The target is a putative pterin-4-alpha-carbinolamine dehydratase from Nocardiopsis flavescens.

Target sequence: MGETVKLTEEQIRDGLTRLDGWELDPEGPVLRRTLRLVGFPEAVSLVNTVAQAAEQAGHHPDIDIRYDTVHLALATHSEGAVTEKDMALAARIDELVPQG

Starting antibody Fv, numbered sequentially along each chain: VH: EVQLVQSGAEVKKPGASVKVSCKASGYSSTGYFIHWVRQAPGQGLEWMGRINMKTGGTNYAQKFQGRVTMTRDTSISTAYMELSRLRSDDTAVYYCARAQFDYWGQGTLVTVSS VL: QSVLTQPPSVSEAPRQRVTISCSGSSSNIGFRNVHWYQQLPGKAPKLLIYYNSSRFAGVSDRFSGSKSGTSASLAISGLQSEDEADYYCAAYDHILDRRVFGGGTKLTVL

The predicted pose of the binder on its target:
């Protein structure tokens, strides 16, 4: 219905108040989150969990693993923008991140 | 219009506890994360922790672990920060801020004096 | 002390231009956006610049921000007496998993 709507910078900033550690990279535009895990196995485990959620949502982040650190980037490439799909998947990923 | 309104100034004795409130209003969608930051007289900003208003989940700075408790009441869109076993170096202005730190509360002065 | 490093103070004459520096590391400024806050005496911090160079609503175009490498800069042109305040830079740090702040810079307009 309105699921694939380009978001303004203000709409993204407001939506980010419901997320933890995500920021807009305005040069993309793309949402970014960086997570440092306790080790490499935990980083890979997180990536596998995120991959399953992304597949279920039909929407996928760019994922970059650097040893114990995972960089996530979300954009709707067909729109060249951040959309509600990106915000929704970011929120789902936040639920999967170990809380400490 | 987004507003964060905090409870009034407090004067406490060492060893006591203080609980500061922060009521959020004016969003078209309520933000989930509220952060607490304090500022001692003449000093910079010191992050204390954050609370997820939806789930109640918290993350505290290590310095305050064991002395700080952050809670919320979602029915009145209010976050709380309680700091226990107060000492004189806890004298500061305590701020709440929503995630992204674009809107801040007005601050609550807590004075701890013997 | 503070994770991000700022000069403790800067001063400049009215109508002139001043810059305030902010130095960080690869875990914060080097990979993430920089934000700037103005704190008037006795007031809460107010967002001034976000995402390196975007001005928050109601902020004069006399304020501008930039970022290069692990450093950032706030520039204020056409200085006015009401610009006297403390200025803080901030960025998300992915090791600490939170926003970190500079120590603040006191601006005096002489």
């Amino acid at each position: 219905m309105g699921e694939t709507v380009k978001l303004t910078e203000e709409q993204i900033r407001d939506g980010l108040t419901r997320l933890d550690g995500w920021e807009l990279d305005p040069e993309g535009p793309v949402l970014r989150r960086t997570l440092r895990l306790v080790g490499f196995p935990e980083a890979v485990s997180l990536v596998n969990t995120v991959a399953q959620a992304a597949e279920q949502a039909g929407h996928h982040p760019d994922i970059d693993i650097r040893y114990d650190t995972v960089h996530l980037a979300l954009a709707t490439h067909s729109e060249g923008a951040v959309t509600e799909k990106d915000m929704a998947l970011a929120a789902r990923i936040d639920e999967l991140v170990p809380q400490g | 219009e987004v507003q964060l309104v905090q409870s009034g100034a407090e004067v406490k004795k060492p060893g006591a506890s203080v609980k500061v409130s922060c009521k959020a209003s004016g969003y078209s969608s309520t933000g989930y994360f509220i952060h607490w930051v304090r500022q001692a007289p003449g000093q910079g900003l010191e992050w204390m922790g954050r609370i997820n208003m939806k789930t109640g989940g918290t993350n505290y700075a290590q310095k305050f672990q064991g002395r700080v408790t952050m809670t919320r009441d979602t029915s009145i869109s209010t976050a709380y920060m309680e700091l226990s076993r107060l000492r004189s170096d806890d004298t500061a202005v305590y701020y709440c801020a929503r995630a992204q730190f674009d809107y801040w509360g007005q601050g609550t002065l807590v004075t701890v004096s013997s | 002390q503070s994770v991000l490093t700022q000069p403790p103070s800067v001063s400049e004459a009215p109508r002139q231009r001043v810059t305030i520096s902010c130095s960080g590391s690869s875990s914060n400024i080097g990979f993430r956006n920089v934000h700037w806050y103005q704190q008037l005496p006795g007031k809460a911090p107010k967002l001034l610049i976000y995402y390196n160079s975007s001005r928050f609503a109601g902020v004069s175009d006399r304020f501008s921000g930039s970022k290069s490498g692990t450093s950032a800069s706030l520039a204020i042109s056409g200085l006015q007496s009401e610009d006297e305040a403390d200025y803080y830079c901030a960025a998300y740090d992915h090791i600490l998993d939170r926003r970190v702040f500079g120590g603040g810079t006191k601006l005096t307009v002489l």

All structures and outcomes here are model predictions, with no experimental measurement behind them.

## Round 1

How do heavy-chain Y32W and F33N, with light-chain F56H, alter recognition of the target? Predicted recognition worsens sharply. Originally, Y32 rests against target R18, F33 against target R18, L19 and D20, and F56 against target R13. The variant cannot be placed reliably, so disturbed aromatic packing is only a possible cause.

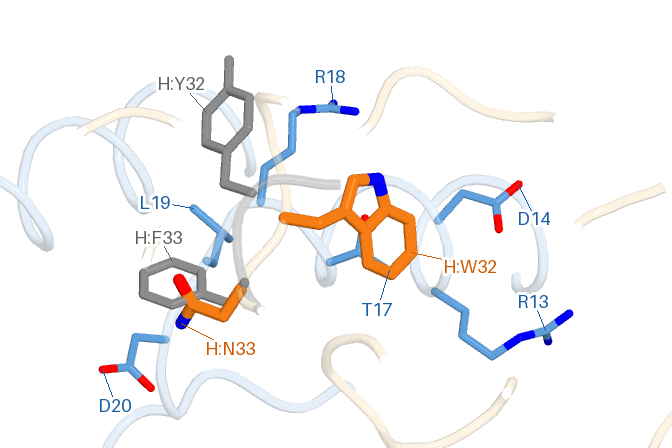
Heavy-chain F33N and Y32W, overlaid on the earlier pose near target T17 to D20, with old side chains gray, new ones orange and target residues blue. Each close-up shows one of several predicted models, with close polar atoms joined by dashes; the description keeps to bonds found in a majority of the models.

## Round 2

Are heavy-chain G31A and light-chain S54K a help, a hindrance or neither? A large hindrance to predicted binding. G31 grazes target T17 and R18, and S54 grazes target E9. Lysine could complement that glutamate, but no dependable complex emerges, and such faint original contacts do not explain the loss.

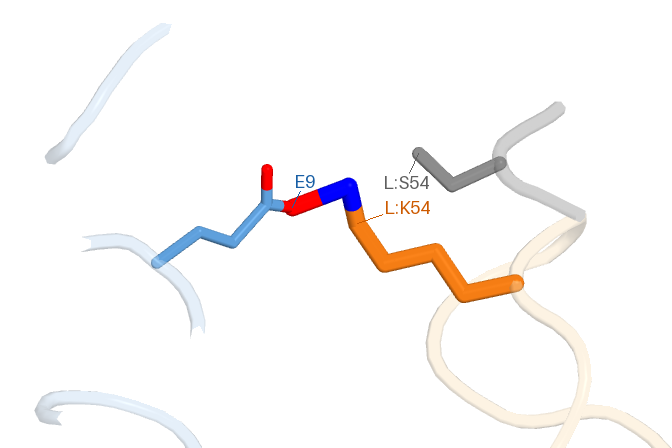
Light-chain S54K beside target E9.

## Round 3

True or false: with heavy-chain Y32Q and R98T, the antibody binds less tightly than the incumbent, the best design so far? True, it is predicted to bind far less tightly. The pair removes the ring against target R18 and the arginine that forms a salt bridge with target D14. Either could matter, and the new binding position is uncertain.

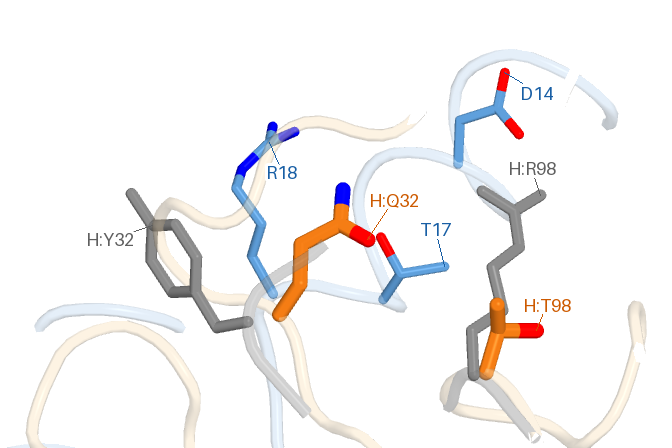
Heavy-chain Y32Q and R98T, overlaid on the earlier pose near target D14, T17 and R18.

## Round 4

Is heavy-chain F33M, with light-chain F31L and Y51P, likely to strengthen binding? No, it is predicted to weaken it greatly. Three rings go: F33 from target R18 to D20, F31 from target H71, and Y51 from target E9, L24 and P26. Proline may also distort CDR-L2, though no trustworthy arrangement is available to check.

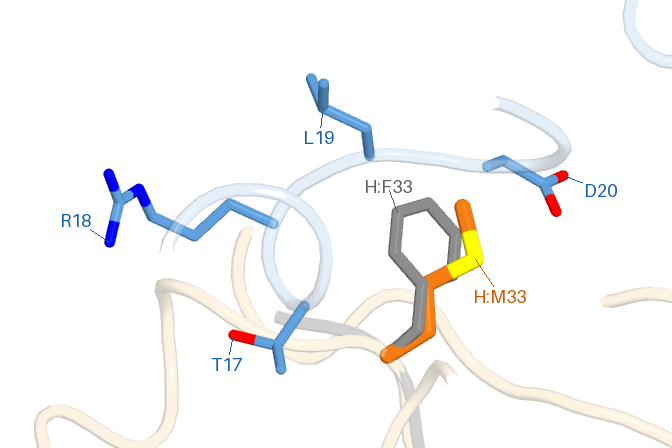
Heavy-chain F33M, overlaid on the earlier pose near target T17 to D20.

## Round 5

Would you expect heavy-chain S29A and G31S, with light-chain H94Y, to loosen the hold? Yes, the modelled hold loosens. Y94 keeps histidine's contact with target T34 and adds target T69. However, the CDR-H1 mutations give up faint contacts with the target helix, and heavy-chain Q100 stops packing against target R13, which may outweigh that addition.

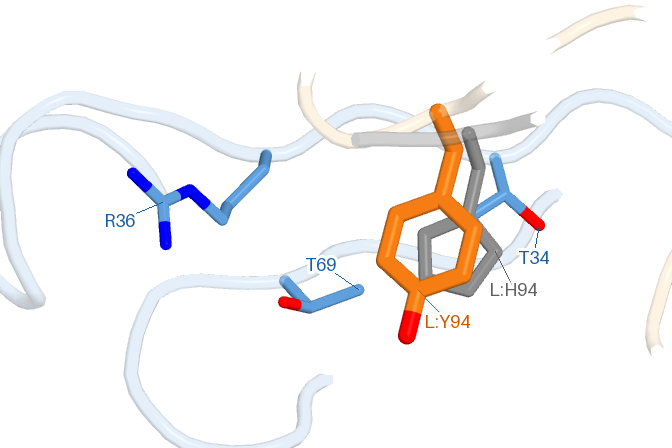
Light-chain H94Y near target T34, R36 and T69.

## Round 6

Does heavy-chain S29G, with light-chain Y50R and R99N, bring a gain of affinity? No, predicted affinity falls steeply. S29 and framework residue Y50 only brush the target, whereas R99 pairs with target E23. Losing that salt bridge or putting arginine near target R13 might be costly, but the variant's placement is unresolved.

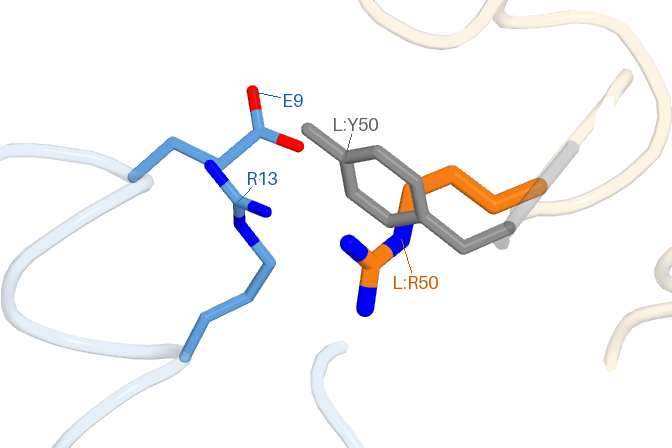
Light-chain Y50R near target E9 and R13.

## Round 7

How do heavy-chain R98G and light-chain I95R affect recognition? It becomes much worse in the prediction, with no reliable complex. Glycine cannot reproduce R98's salt bridge to target D14 or its packing on target T17. Meanwhile, position 95 brings positive charge near target R36, so repulsion is another candidate.

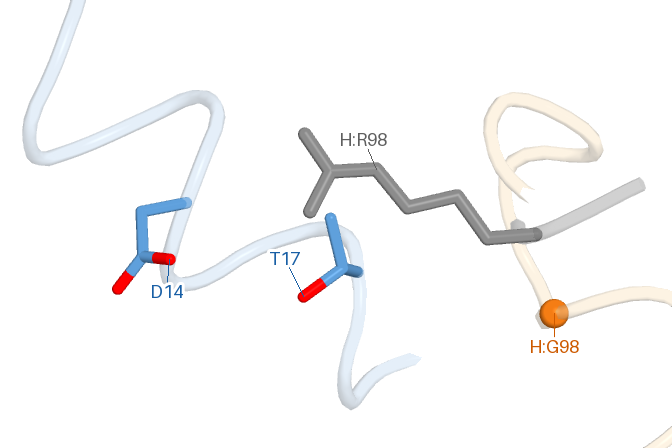
Heavy-chain R98G near target D14 and T17.

## Round 8

What is your verdict on light-chain Y92R and H94Y: help, hindrance or neither? A help to predicted binding, and both carry forward into the new incumbent. These CDR-L3 positions keep their respective contacts with target G21 and T34, while neighbouring I95 now packs against target R36. Yet R92 approaches the like charge of target R33, and light-chain R99 loses its bridge to target E23. The contacts do not clearly explain the gain.

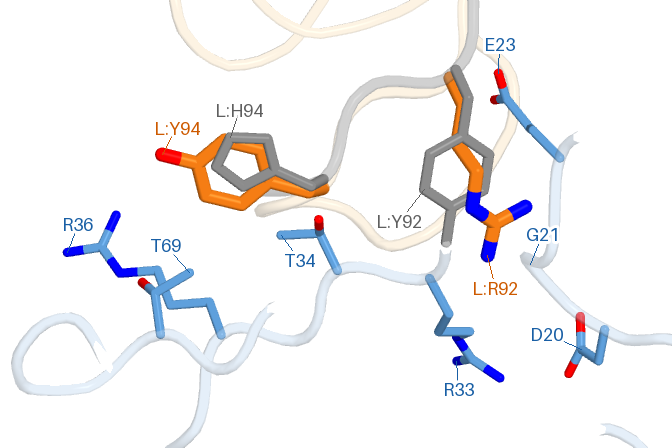
Light-chain Y92R and H94Y near target G21, E23, R33 and T34.

## Round 9

True or false: heavy-chain A99P, with light-chain R32H and Y94H, makes binding less tight than the incumbent's? False; predicted binding is roughly equal, so the incumbent stays. P99 still meets target T17, and H94 still meets target T34. H32 trades arginine's hydrogen bond to target T34 for one to target E23, perhaps an even exchange.

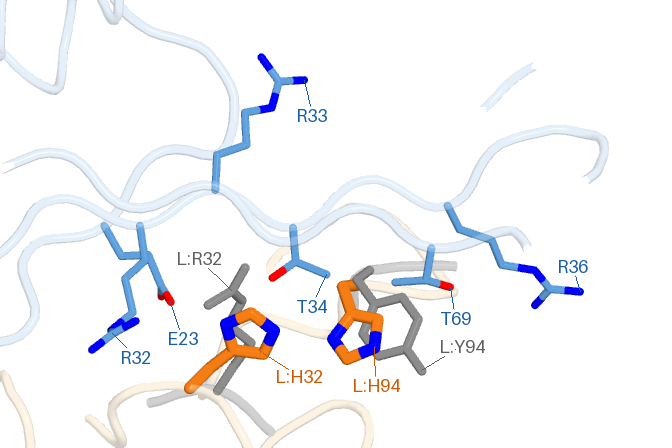
Light-chain R32H and Y94H near target E23, R32 and T34.

## Round 10

Are heavy-chain F33Y and N59D likely to strengthen binding? No, they are expected to weaken it. Y33 covers target R18, L19 and D20 as phenylalanine does, and D59 gains only a glancing contact with target G100. Elsewhere, new hydrogen bonds form, but light-chain R32 nears the like-charged target R32. The cause remains unclear.

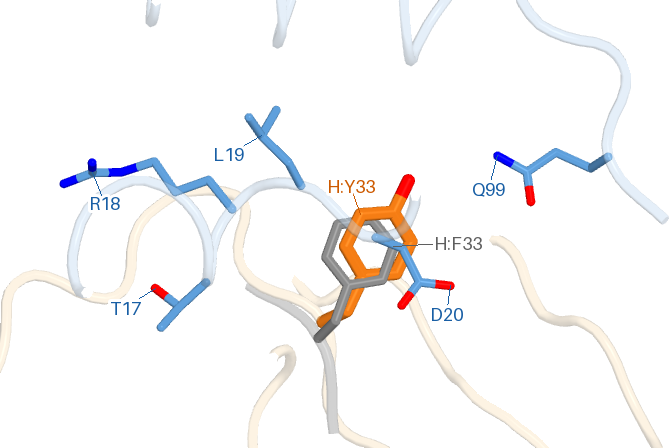
Heavy-chain F33Y near target T17 to D20 and Q99.

## Round 11

Would you expect heavy-chain S28K, with light-chain N33K and Y51M, to loosen the grip? Yes, the predicted grip is far looser. In the incumbent, S28 skims target D14, N33 skims target E23 and L24, and Y51 packs against L24. Despite the nearby acids, the lysines yield no convincing complex; crowding or the missing ring may be responsible.

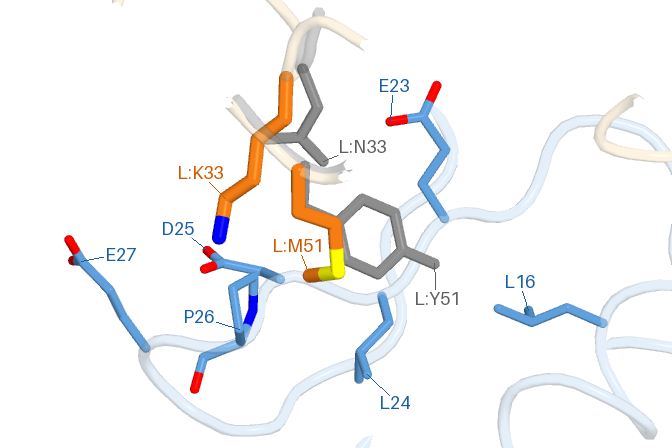
Light-chain Y51M and N33K, overlaid on the earlier pose near target E23 to E27.

## Round 12

Do heavy-chain G31D and light-chain F31Y raise affinity? No, computed affinity drops heavily. Where phenylalanine packs against target T34 and H71, tyrosine hydrogen-bonds to both, while D31 merely loses a faint contact with target T17. The contacts do not account for the drop, though burying polar groups can cost more than their hydrogen bonds repay.

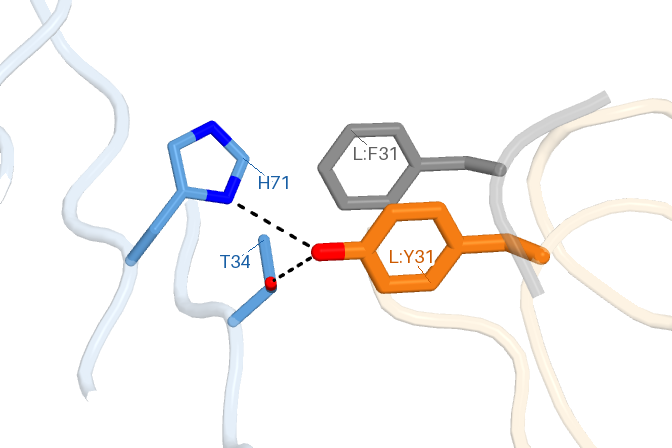
Light-chain F31Y beside target T34 and H71.

## Round 13

How does heavy-chain Y32F, with light-chain F31A and N33S, change recognition? Predicted recognition improves greatly, and all three mutations join the incumbent. F32 retains packing on target R18 and a backbone hydrogen bond to target T17. A31 gives up the ring's contacts with target T34 and H71, while S33 hydrogen-bonds to the backbone of target L24, which N33 only skims.

Light-chain H35 also bonds to target E23, and heavy-chain D102 packs against target R13, although some CDR-L3 contacts go. Smaller CDR-L1 side chains may let the antibody seat better, but no single mutation can take the credit.

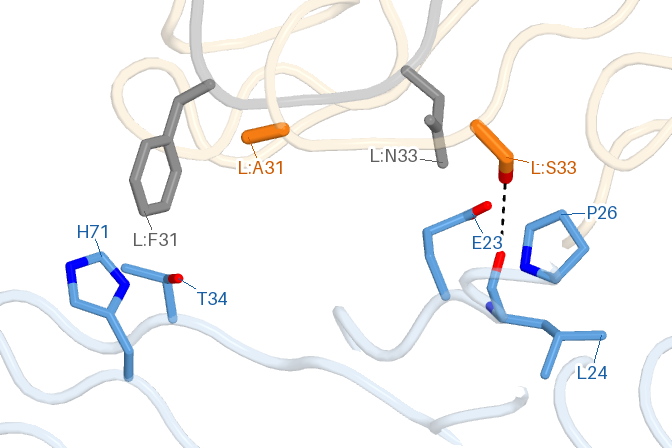
Light-chain N33S and F31A near target E23, L24, T34 and H71.

## Round 14

Does heavy-chain F32Y, with light-chain R92Y and Y94H, help, hinder or do neither? It strongly hinders predicted binding. Position 32 loses its backbone bond to target T17. Y92 gains a hydrogen bond to target R33 but gives up arginine's bond to the target G21 backbone and its packing on target E23. H94 lacks tyrosine's contact with target H71. Evidently the smaller CDR-L1 residues need support from at least one of these positions.

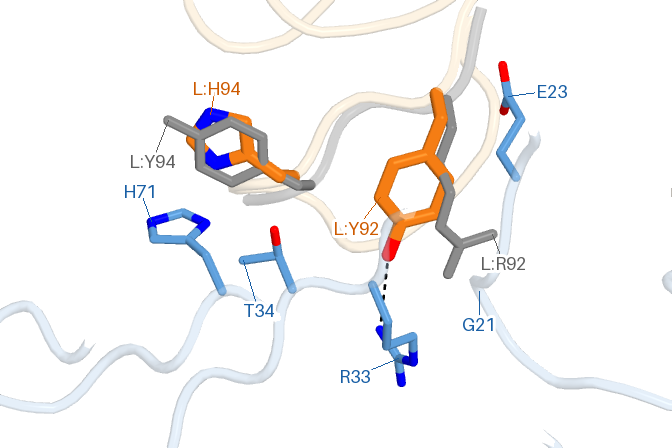
Light-chain R92Y and Y94H near target G21, E23, R33, T34 and H71.

## Round 15

True or false: heavy-chain T30K and G57R, with light-chain S54R, bind less tightly than the incumbent? False; modelled binding is about the same, and the incumbent stands. R54 replaces a hydrogen bond to target E9 with a salt bridge, R57 packs against target Q99, and K30 just grazes target R18. These additions may be offset as heavy-chain F33 loses target R18 and L19, and light-chain H35 its bond to target E23.

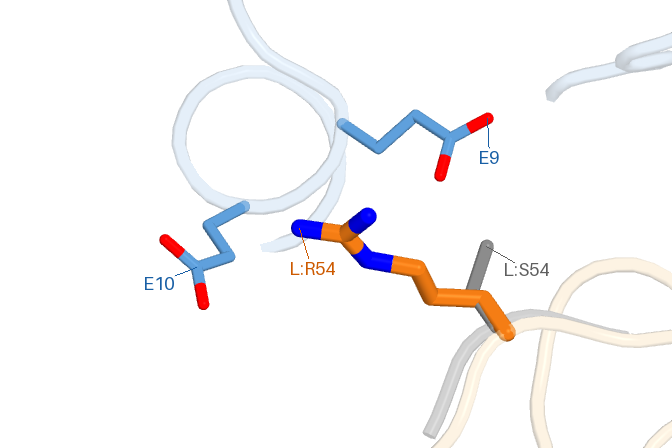
Light-chain S54R near target E9 and E10.

## Round 16

Are heavy-chain R50S and Q100L, with light-chain Y51D, likely to strengthen binding? No, predicted binding is much weaker. S50 loses arginine's salt bridge to target D20, and L100 loses glutamine's hydrogen bond to target E23. D51 keeps only traces of tyrosine's broad packing. The antibody shifts, and heavy-chain D102 parts from target R13. Several anchors disappear together, probably compounding the damage.

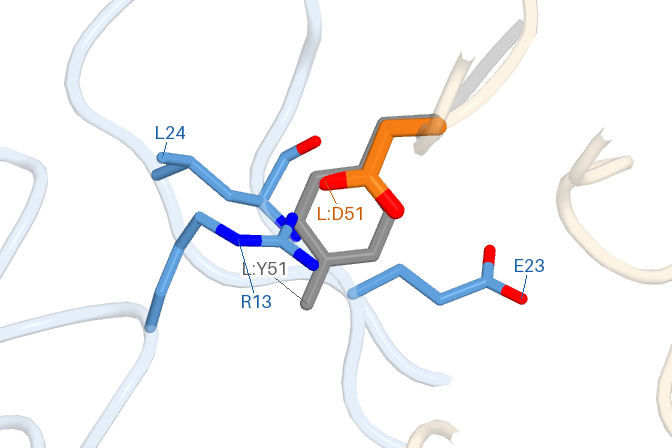
Light-chain Y51D near target R13, E23 and L24, with the old binder overlaid on the new pose.

## What the predictions favor

The best design comes from round 13 and ranks far above the start, with a confidently modelled interface. It carries heavy-chain Y32F and light-chain F31A, N33S, Y92R and H94Y.

Final sequence: VH: EVQLVQSGAEVKKPGASVKVSCKASGYSSTGFFIHWVRQAPGQGLEWMGRINMKTGGTNYAQKFQGRVTMTRDTSISTAYMELSRLRSDDTAVYYCARAQFDYWGQGTLVTVSS VL: QSVLTQPPSVSEAPRQRVTISCSGSSSNIGARSVHWYQQLPGKAPKLLIYYNSSRFAGVSDRFSGSKSGTSASLAISGLQSEDEADYYCAARDYILDRRVFGGGTKLTVL

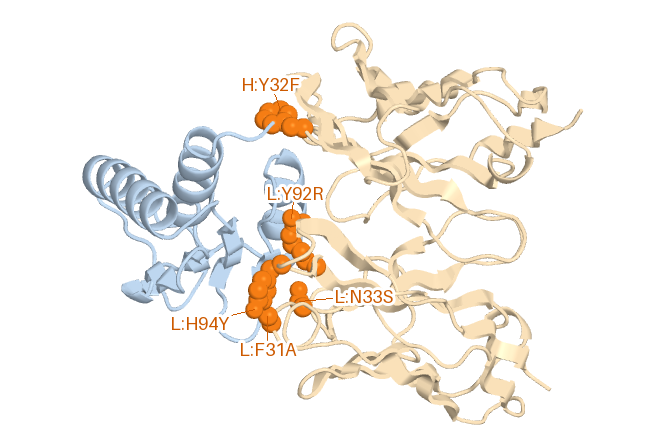
The final complex, with the target pale blue, the binder pale orange and the changed side chains as orange spheres.

Along the target's helix and following loop, the predictions favor heavy-chain rings at 32 and 33 against R18 to D20, with backbone bonds to T17. They also favor complementary charges: heavy-chain R50 for target D20, R98 for target D14 and D102 for target R13.

Target E23 suits polar partners, namely heavy-chain Q100 and light-chain H35 and R99. The favored light chain has small residues at 31 and 33, a broad ring at 51 over target E9, R13, L24 and P26, arginine at 92 reaching the target G21 backbone, and tyrosine at 94 against target T34 and H71.

The predictions argue against removing the salt-bridging arginines, replacing light-chain Y51 or enlarging heavy-chain G31, although each was tried only alongside other mutations. Extra hydrogen bonds or positive charges bring no dependable predicted gain.